Antibody variants against the antidote protein HigA

The target is the bacterial addiction module antidote protein HigA: MKKIPNVHPGEILYEEFLLPMNITAYRLAKETKLNPTRISEIIHGKRGISADTALRFSKFFGNSVEFWMGIQDEYEIREERERISSELKEIKNYKELINA

The starting antibody Fv, with heavy (H:) and light (L:) chains each numbered sequentially, is: VH: QVQLVQSGAEVKKPGSSVKVSCKASGGTSSNKAVNWVRQAPGQGLEWMGGIVTNTGVANYAQKFQGRVTITADKSTSTAYMELSSLRSEDTAVYYCARQSRDEIFDNTNMGVWGQGTTVTVSS VL: QSVLTQPPSASGTPGQRVTISCSGSSSEDDLDFVNWYQQLPGTAPKLLIYDRDYRPSGVPDRFSGSKSGTSASLAISGLQSEDEADYYCAAEGDDDELLVFGGGIKLTVL

All structures and outcomes here are computed predictions, and none has been tested in the laboratory.

What happens when H:valine 52 to leucine, in CDR-H2, is paired with L:aspartate 51 to glutamine, in CDR-L2?

Result: The pair is far inferior by the score to the parent, the best design so far. In the parent, H:Val52 rests against target Leu19 and Asn22, and L:Asp51 hydrogen-bonds to target His44 (target residues carry no prefix). The variant cannot be placed reliably, so its contacts offer no explanation.

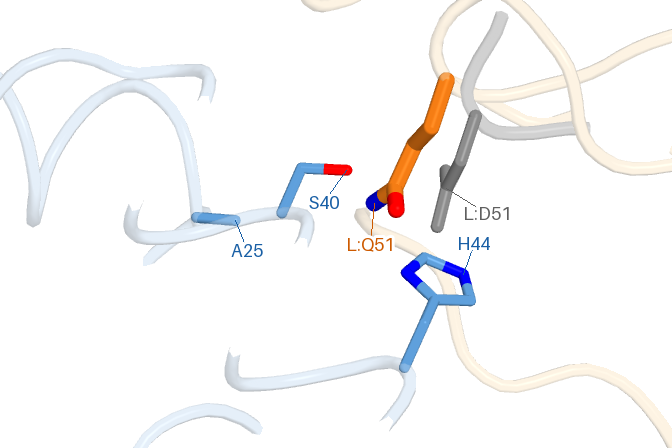
L:aspartate 51 to glutamine, with the old side chain gray, the new one orange, and target Ala25, Ser40 and His44 blue. These views use one predicted model apiece and draw its polar contacts as dashes; the text goes by what most predictions agree on, which may be fewer bonds.

How does L:aspartate 32 to valine, in CDR-L1, fare?

Result: The calculation favors it, and it becomes the parent. Valine gives up aspartate's hydrogen bond to Thr37 but still lies against Pro36, whose nonpolar ring probably suits an uncharged neighbor. Elsewhere, H:Thr55 gains a hydrogen bond to the Pro20 backbone, and H:Ile104 loses touch with Glu11.

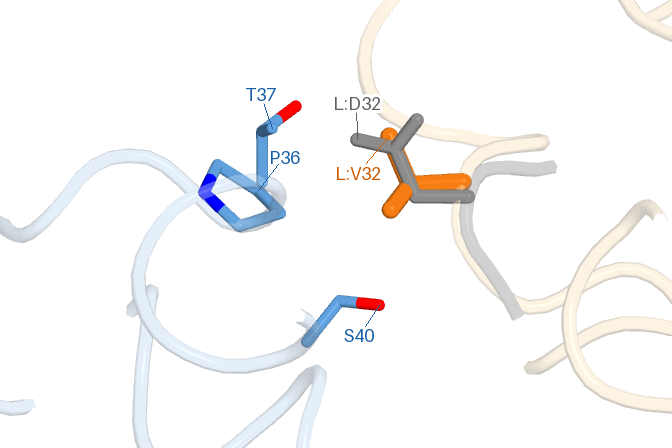
L:aspartate 32 to valine, with target Pro36, Thr37 and Ser40.

What does adding a hydroxyl do in CDR-H3, with H:phenylalanine 105 to tyrosine?

Result: The two are comparable by the score, and the parent stays. The ring keeps Ile43 and trades His44 for Tyr14, apparently an even exchange.

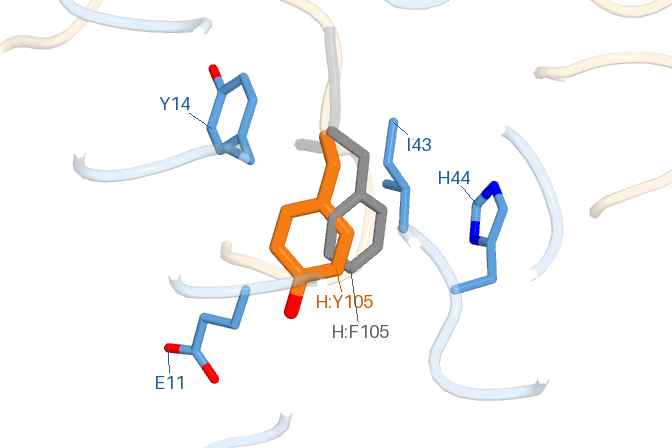
H:phenylalanine 105 to tyrosine, with target Glu11, Tyr14, Ile43 and His44.

And H:asparagine 107 to tryptophan, in the same loop?

Result: This edit is disfavored by the calculation and dropped. Asparagine hydrogen-bonds to Tyr14, Asn22 and the Leu19 backbone. Tryptophan leans on Tyr14, Leu19 and Thr24, but hydrogen-bonds only through its own backbone, to Tyr14. CDR-H2 also loses contacts at Asn22 and Pro20. Bulk seems a poor replacement for the polar network.

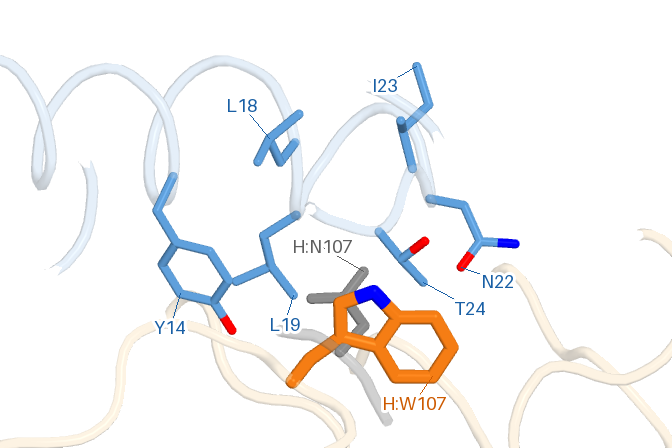
H:asparagine 107 to tryptophan, with target Tyr14, Leu19, Asn22 and Thr24.

What follows from H:valine 52 to glutamine together with H:glutamine 99 to leucine, in CDR-H3?

Result: The variant is inferior by the score, so the parent stands. H:Gln52 only grazes the patch where valine meets Leu19, Pro20 and Asn22, and the H:Leu99 side chain cannot make glutamine's hydrogen bond to Tyr14. H:Thr55 also leaves Pro20, and H:Asn59 loses its bond to Asn22. Either edit could be responsible.

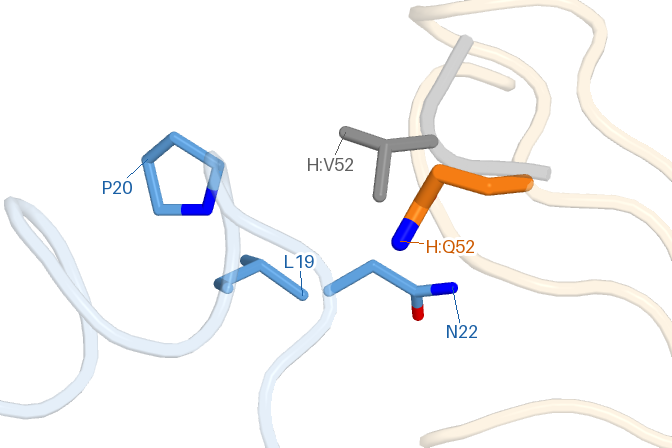
H:valine 52 to glutamine, with target Leu19, Pro20 and Asn22.

How about H:asparagine 107 to aspartate, combined with L:glutamate 92 to aspartate in CDR-L3?

Result: The calculation strongly disfavors the pair, and neither is kept. L:Asp92 preserves the hydrogen bond to Thr24 and the packing against Thr24 and Tyr26. H:Asp107 loses asparagine's network and scarcely reaches Tyr14. That makes it the likelier cause, since a carboxylate cannot donate hydrogen bonds as an amide does, though this round does not isolate it.

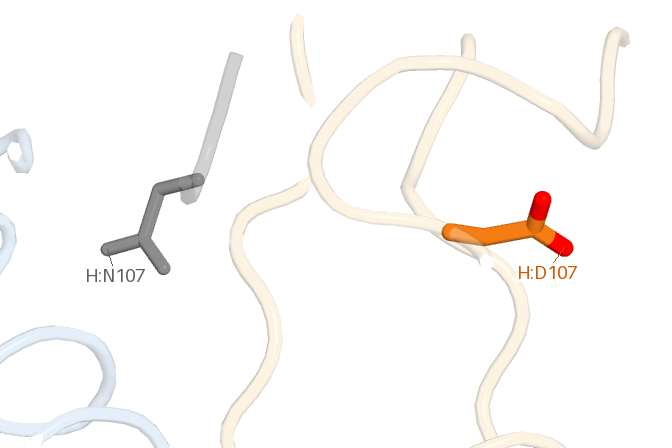
H:asparagine 107 to aspartate, with the old binder overlaid on the new pose and no target residue near enough to draw.

What comes of removing a hydroxyl in the framework, with L:tyrosine 50 to phenylalanine?

Result: The calculation has no clear preference, and tyrosine stays. Phenylalanine settles against His44, which tyrosine only brushes, but the closer contact brings no evident gain.

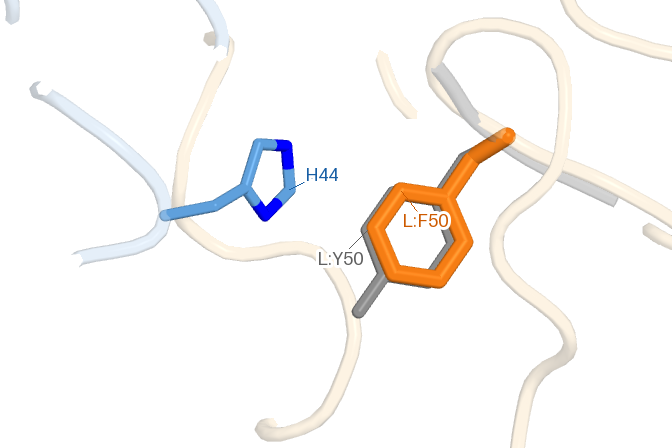
L:tyrosine 50 to phenylalanine, with target His44.

Where do H:asparagine 107 to serine and, in CDR-L2, L:tyrosine 54 to lysine leave the design?

Result: It is far inferior by the score and is set aside. Serine appears too short to reach asparagine's hydrogen-bond partners. Lysine keeps His44 but loses tyrosine's packing and hydrogen bond with Lys46, whose like charge may repel it. New contacts from H:Asn31 to Leu19 and H:Val57 to Asn22 evidently do not compensate, and the cost of each edit is unknown.

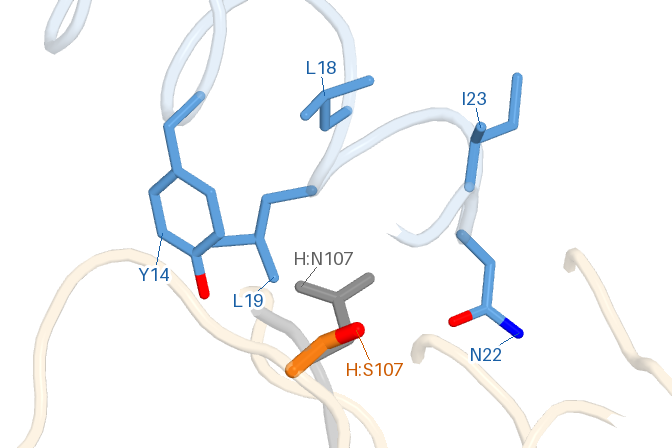
H:asparagine 107 to serine, with target Tyr14, Leu19 and Asn22.

What is the effect of H:threonine 55 to serine, in CDR-H2?

Result: The variant is about level by the score, and threonine remains. Serine keeps both the contact with Pro20 and the hydrogen bond to its backbone, suggesting that threonine's methyl group is dispensable.

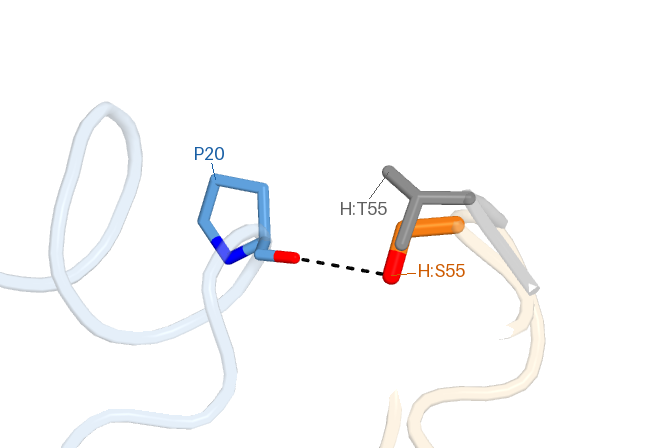
H:threonine 55 to serine, with target Pro20.

Back in CDR-L1, how does L:aspartate 30 to isoleucine compare?

Result: Superior by the score, this variant becomes the parent. Aspartate hydrogen-bonds to Tyr26, whereas isoleucine packs against it. Covering this helical aromatic residue may be worth more than a polar bond for which water competes.

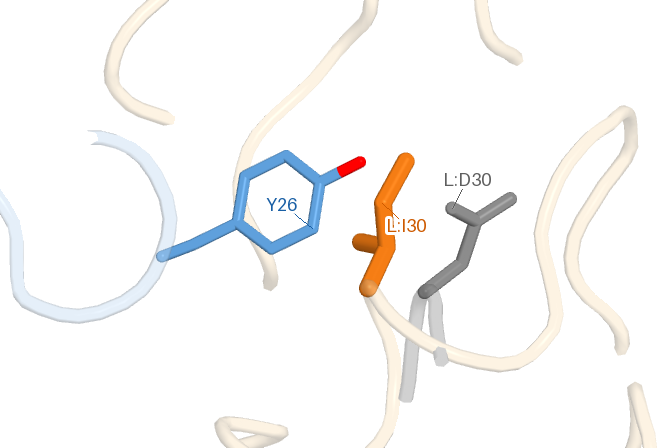
L:aspartate 30 to isoleucine, with target Tyr26.

What if H:threonine 55 to asparagine accompanies L:aspartate 29 to tyrosine, in CDR-L1?

Result: The calculation rates the pair about equal to the parent, which stays. H:Asn55 retains the hydrogen bond to the Pro20 backbone but loses the packing. L:Tyr29 meets Pro36, as aspartate already does, so the larger ring finds no new partner.

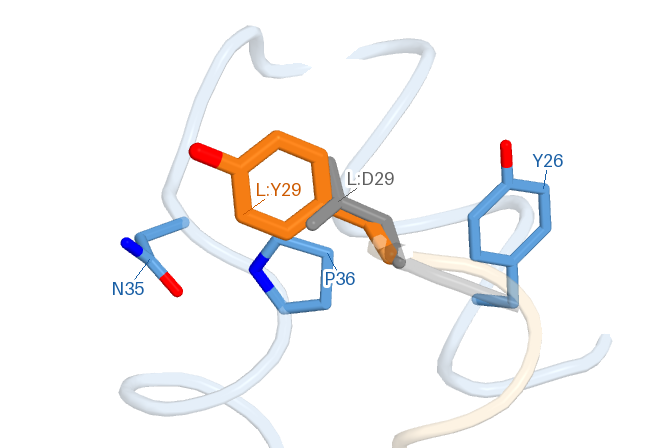
L:aspartate 29 to tyrosine, with target Tyr26, Asn35 and Pro36.

With L:Ile30 now in place, how does H:phenylalanine 105 to tyrosine fare?

Result: Again it is comparable by the score and is not adopted. This time phenylalanine touches Tyr14 and Ile43, and tyrosine only Ile43. Across both rounds, Ile43 is the constant partner, and either ring seems to serve.

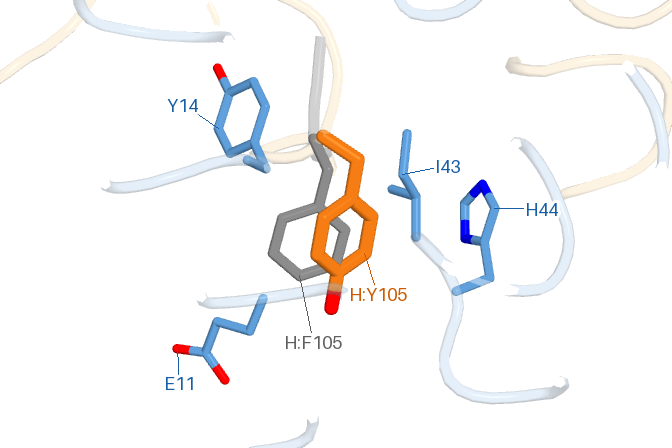
H:phenylalanine 105 to tyrosine, alongside target Glu11, Tyr14, Ile43 and His44.

What do H:isoleucine 104 to valine, in CDR-H3, and L:phenylalanine 33 to valine, in CDR-L1, do together?

Result: They are heavily disfavored by the calculation, and the parent is retained. Either residue at H:104 merely skims Tyr14. L:Phe33, however, spans Ala25, Tyr26, Pro36 and Ser40, while valine there makes no lasting target contact. Losing that ring is the probable cause, although it is not tested alone.

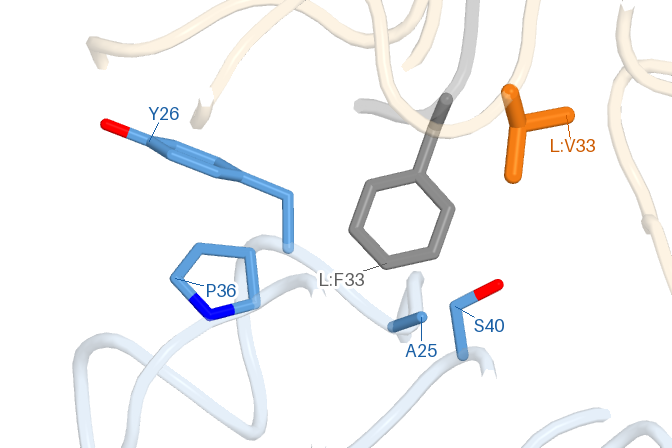
L:phenylalanine 33 to valine, with target Ala25, Tyr26, Pro36 and Ser40.

What about H:threonine 55 to isoleucine?

Result: The score marks it as inferior, so threonine stays. Isoleucine still touches Pro20 but cannot hydrogen-bond to its backbone as threonine, serine and asparagine do, which suggests a preference for a small polar residue. A salt bridge between L:Asp96 and Arg27 also disappears and may contribute.

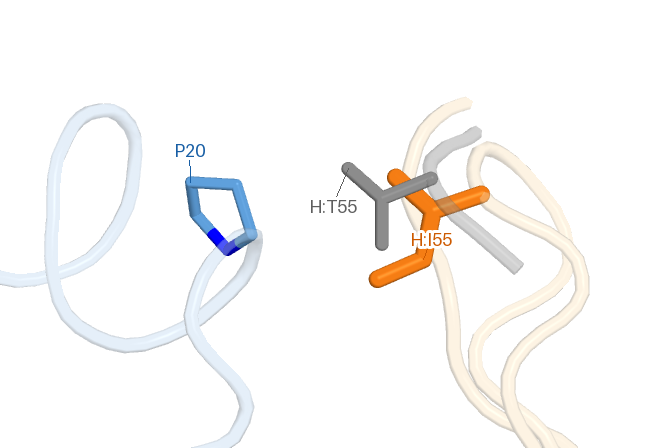
H:threonine 55 to isoleucine, with target Pro20.

How does the design respond to H:isoleucine 104 to tyrosine with H:aspartate 106 to serine, both in CDR-H3?

Result: The pair is favored by the calculation and carried forward. Where isoleucine hardly reaches Tyr14, H:Tyr104 lies along Tyr14, Glu15 and Leu19. Position H:106 makes only glancing contact before and after. H:Asn107 adds a backbone hydrogen bond to Tyr14, while H:Thr55 loses its bond to Pro20, so that bond is not indispensable. Broader packing plausibly explains the gain, but removing aspartate's charge may also help.

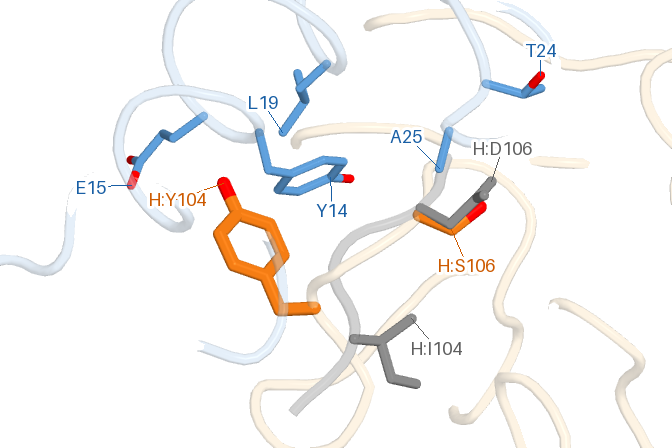
H:isoleucine 104 to tyrosine and H:aspartate 106 to serine, with target Tyr14, Glu15, Leu19, Thr24 and Ala25.

The best design overall, far superior to the start by the score and confidently modelled, carries L:Val32, L:Ile30, H:Tyr104 and H:Ser106: VH: QVQLVQSGAEVKKPGSSVKVSCKASGGTSSNKAVNWVRQAPGQGLEWMGGIVTNTGVANYAQKFQGRVTITADKSTSTAYMELSSLRSEDTAVYYCARQSRDEYFSNTNMGVWGQGTTVTVSS VL: QSVLTQPPSASGTPGQRVTISCSGSSSEDILVFVNWYQQLPGTAPKLLIYDRDYRPSGVPDRFSGSKSGTSASLAISGLQSEDEADYYCAAEGDDDELLVFGGGIKLTVL

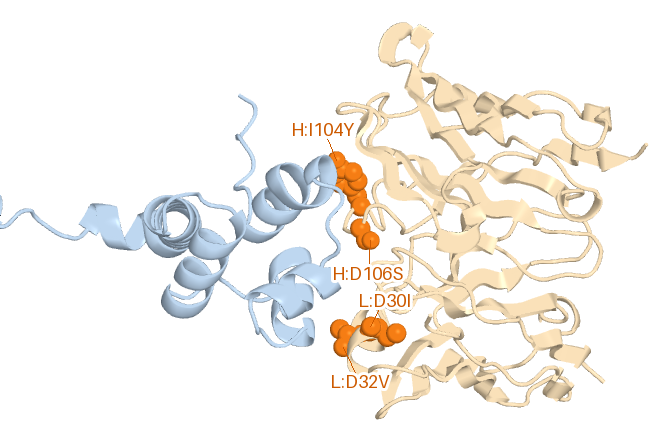
The whole final complex, with the target pale blue, the binder pale orange, and side chains that differ from the start as orange spheres.

What, then, does HigA want from a binder? Around target Tyr26 and Pro36, the predictions favor nonpolar cover: an aromatic ring at L:33, with branched aliphatic side chains replacing aspartate at L:30 and L:32. Around Tyr14, Leu19 and Asn22, they favor the amide of H:Asn107, supported by H:Gln99, compact H:Val52, and H:Tyr104 paired with H:Ser106. A small polar residue suits H:55, and either phenylalanine or tyrosine suits H:105 and L:50.

The best model also sets L:Asp51 and L:Tyr54 against His44 and L:Glu92 against Thr24, with salt bridges from H:Lys32 to Glu15 and L:Asp96 to Arg27, though none of these is tested alone.

The predictions argue against tryptophan at H:107 and isoleucine at H:55. On the weaker evidence of paired edits, they also discourage aspartate or serine at H:107, shrinking L:Phe33 and enlarging H:Val52.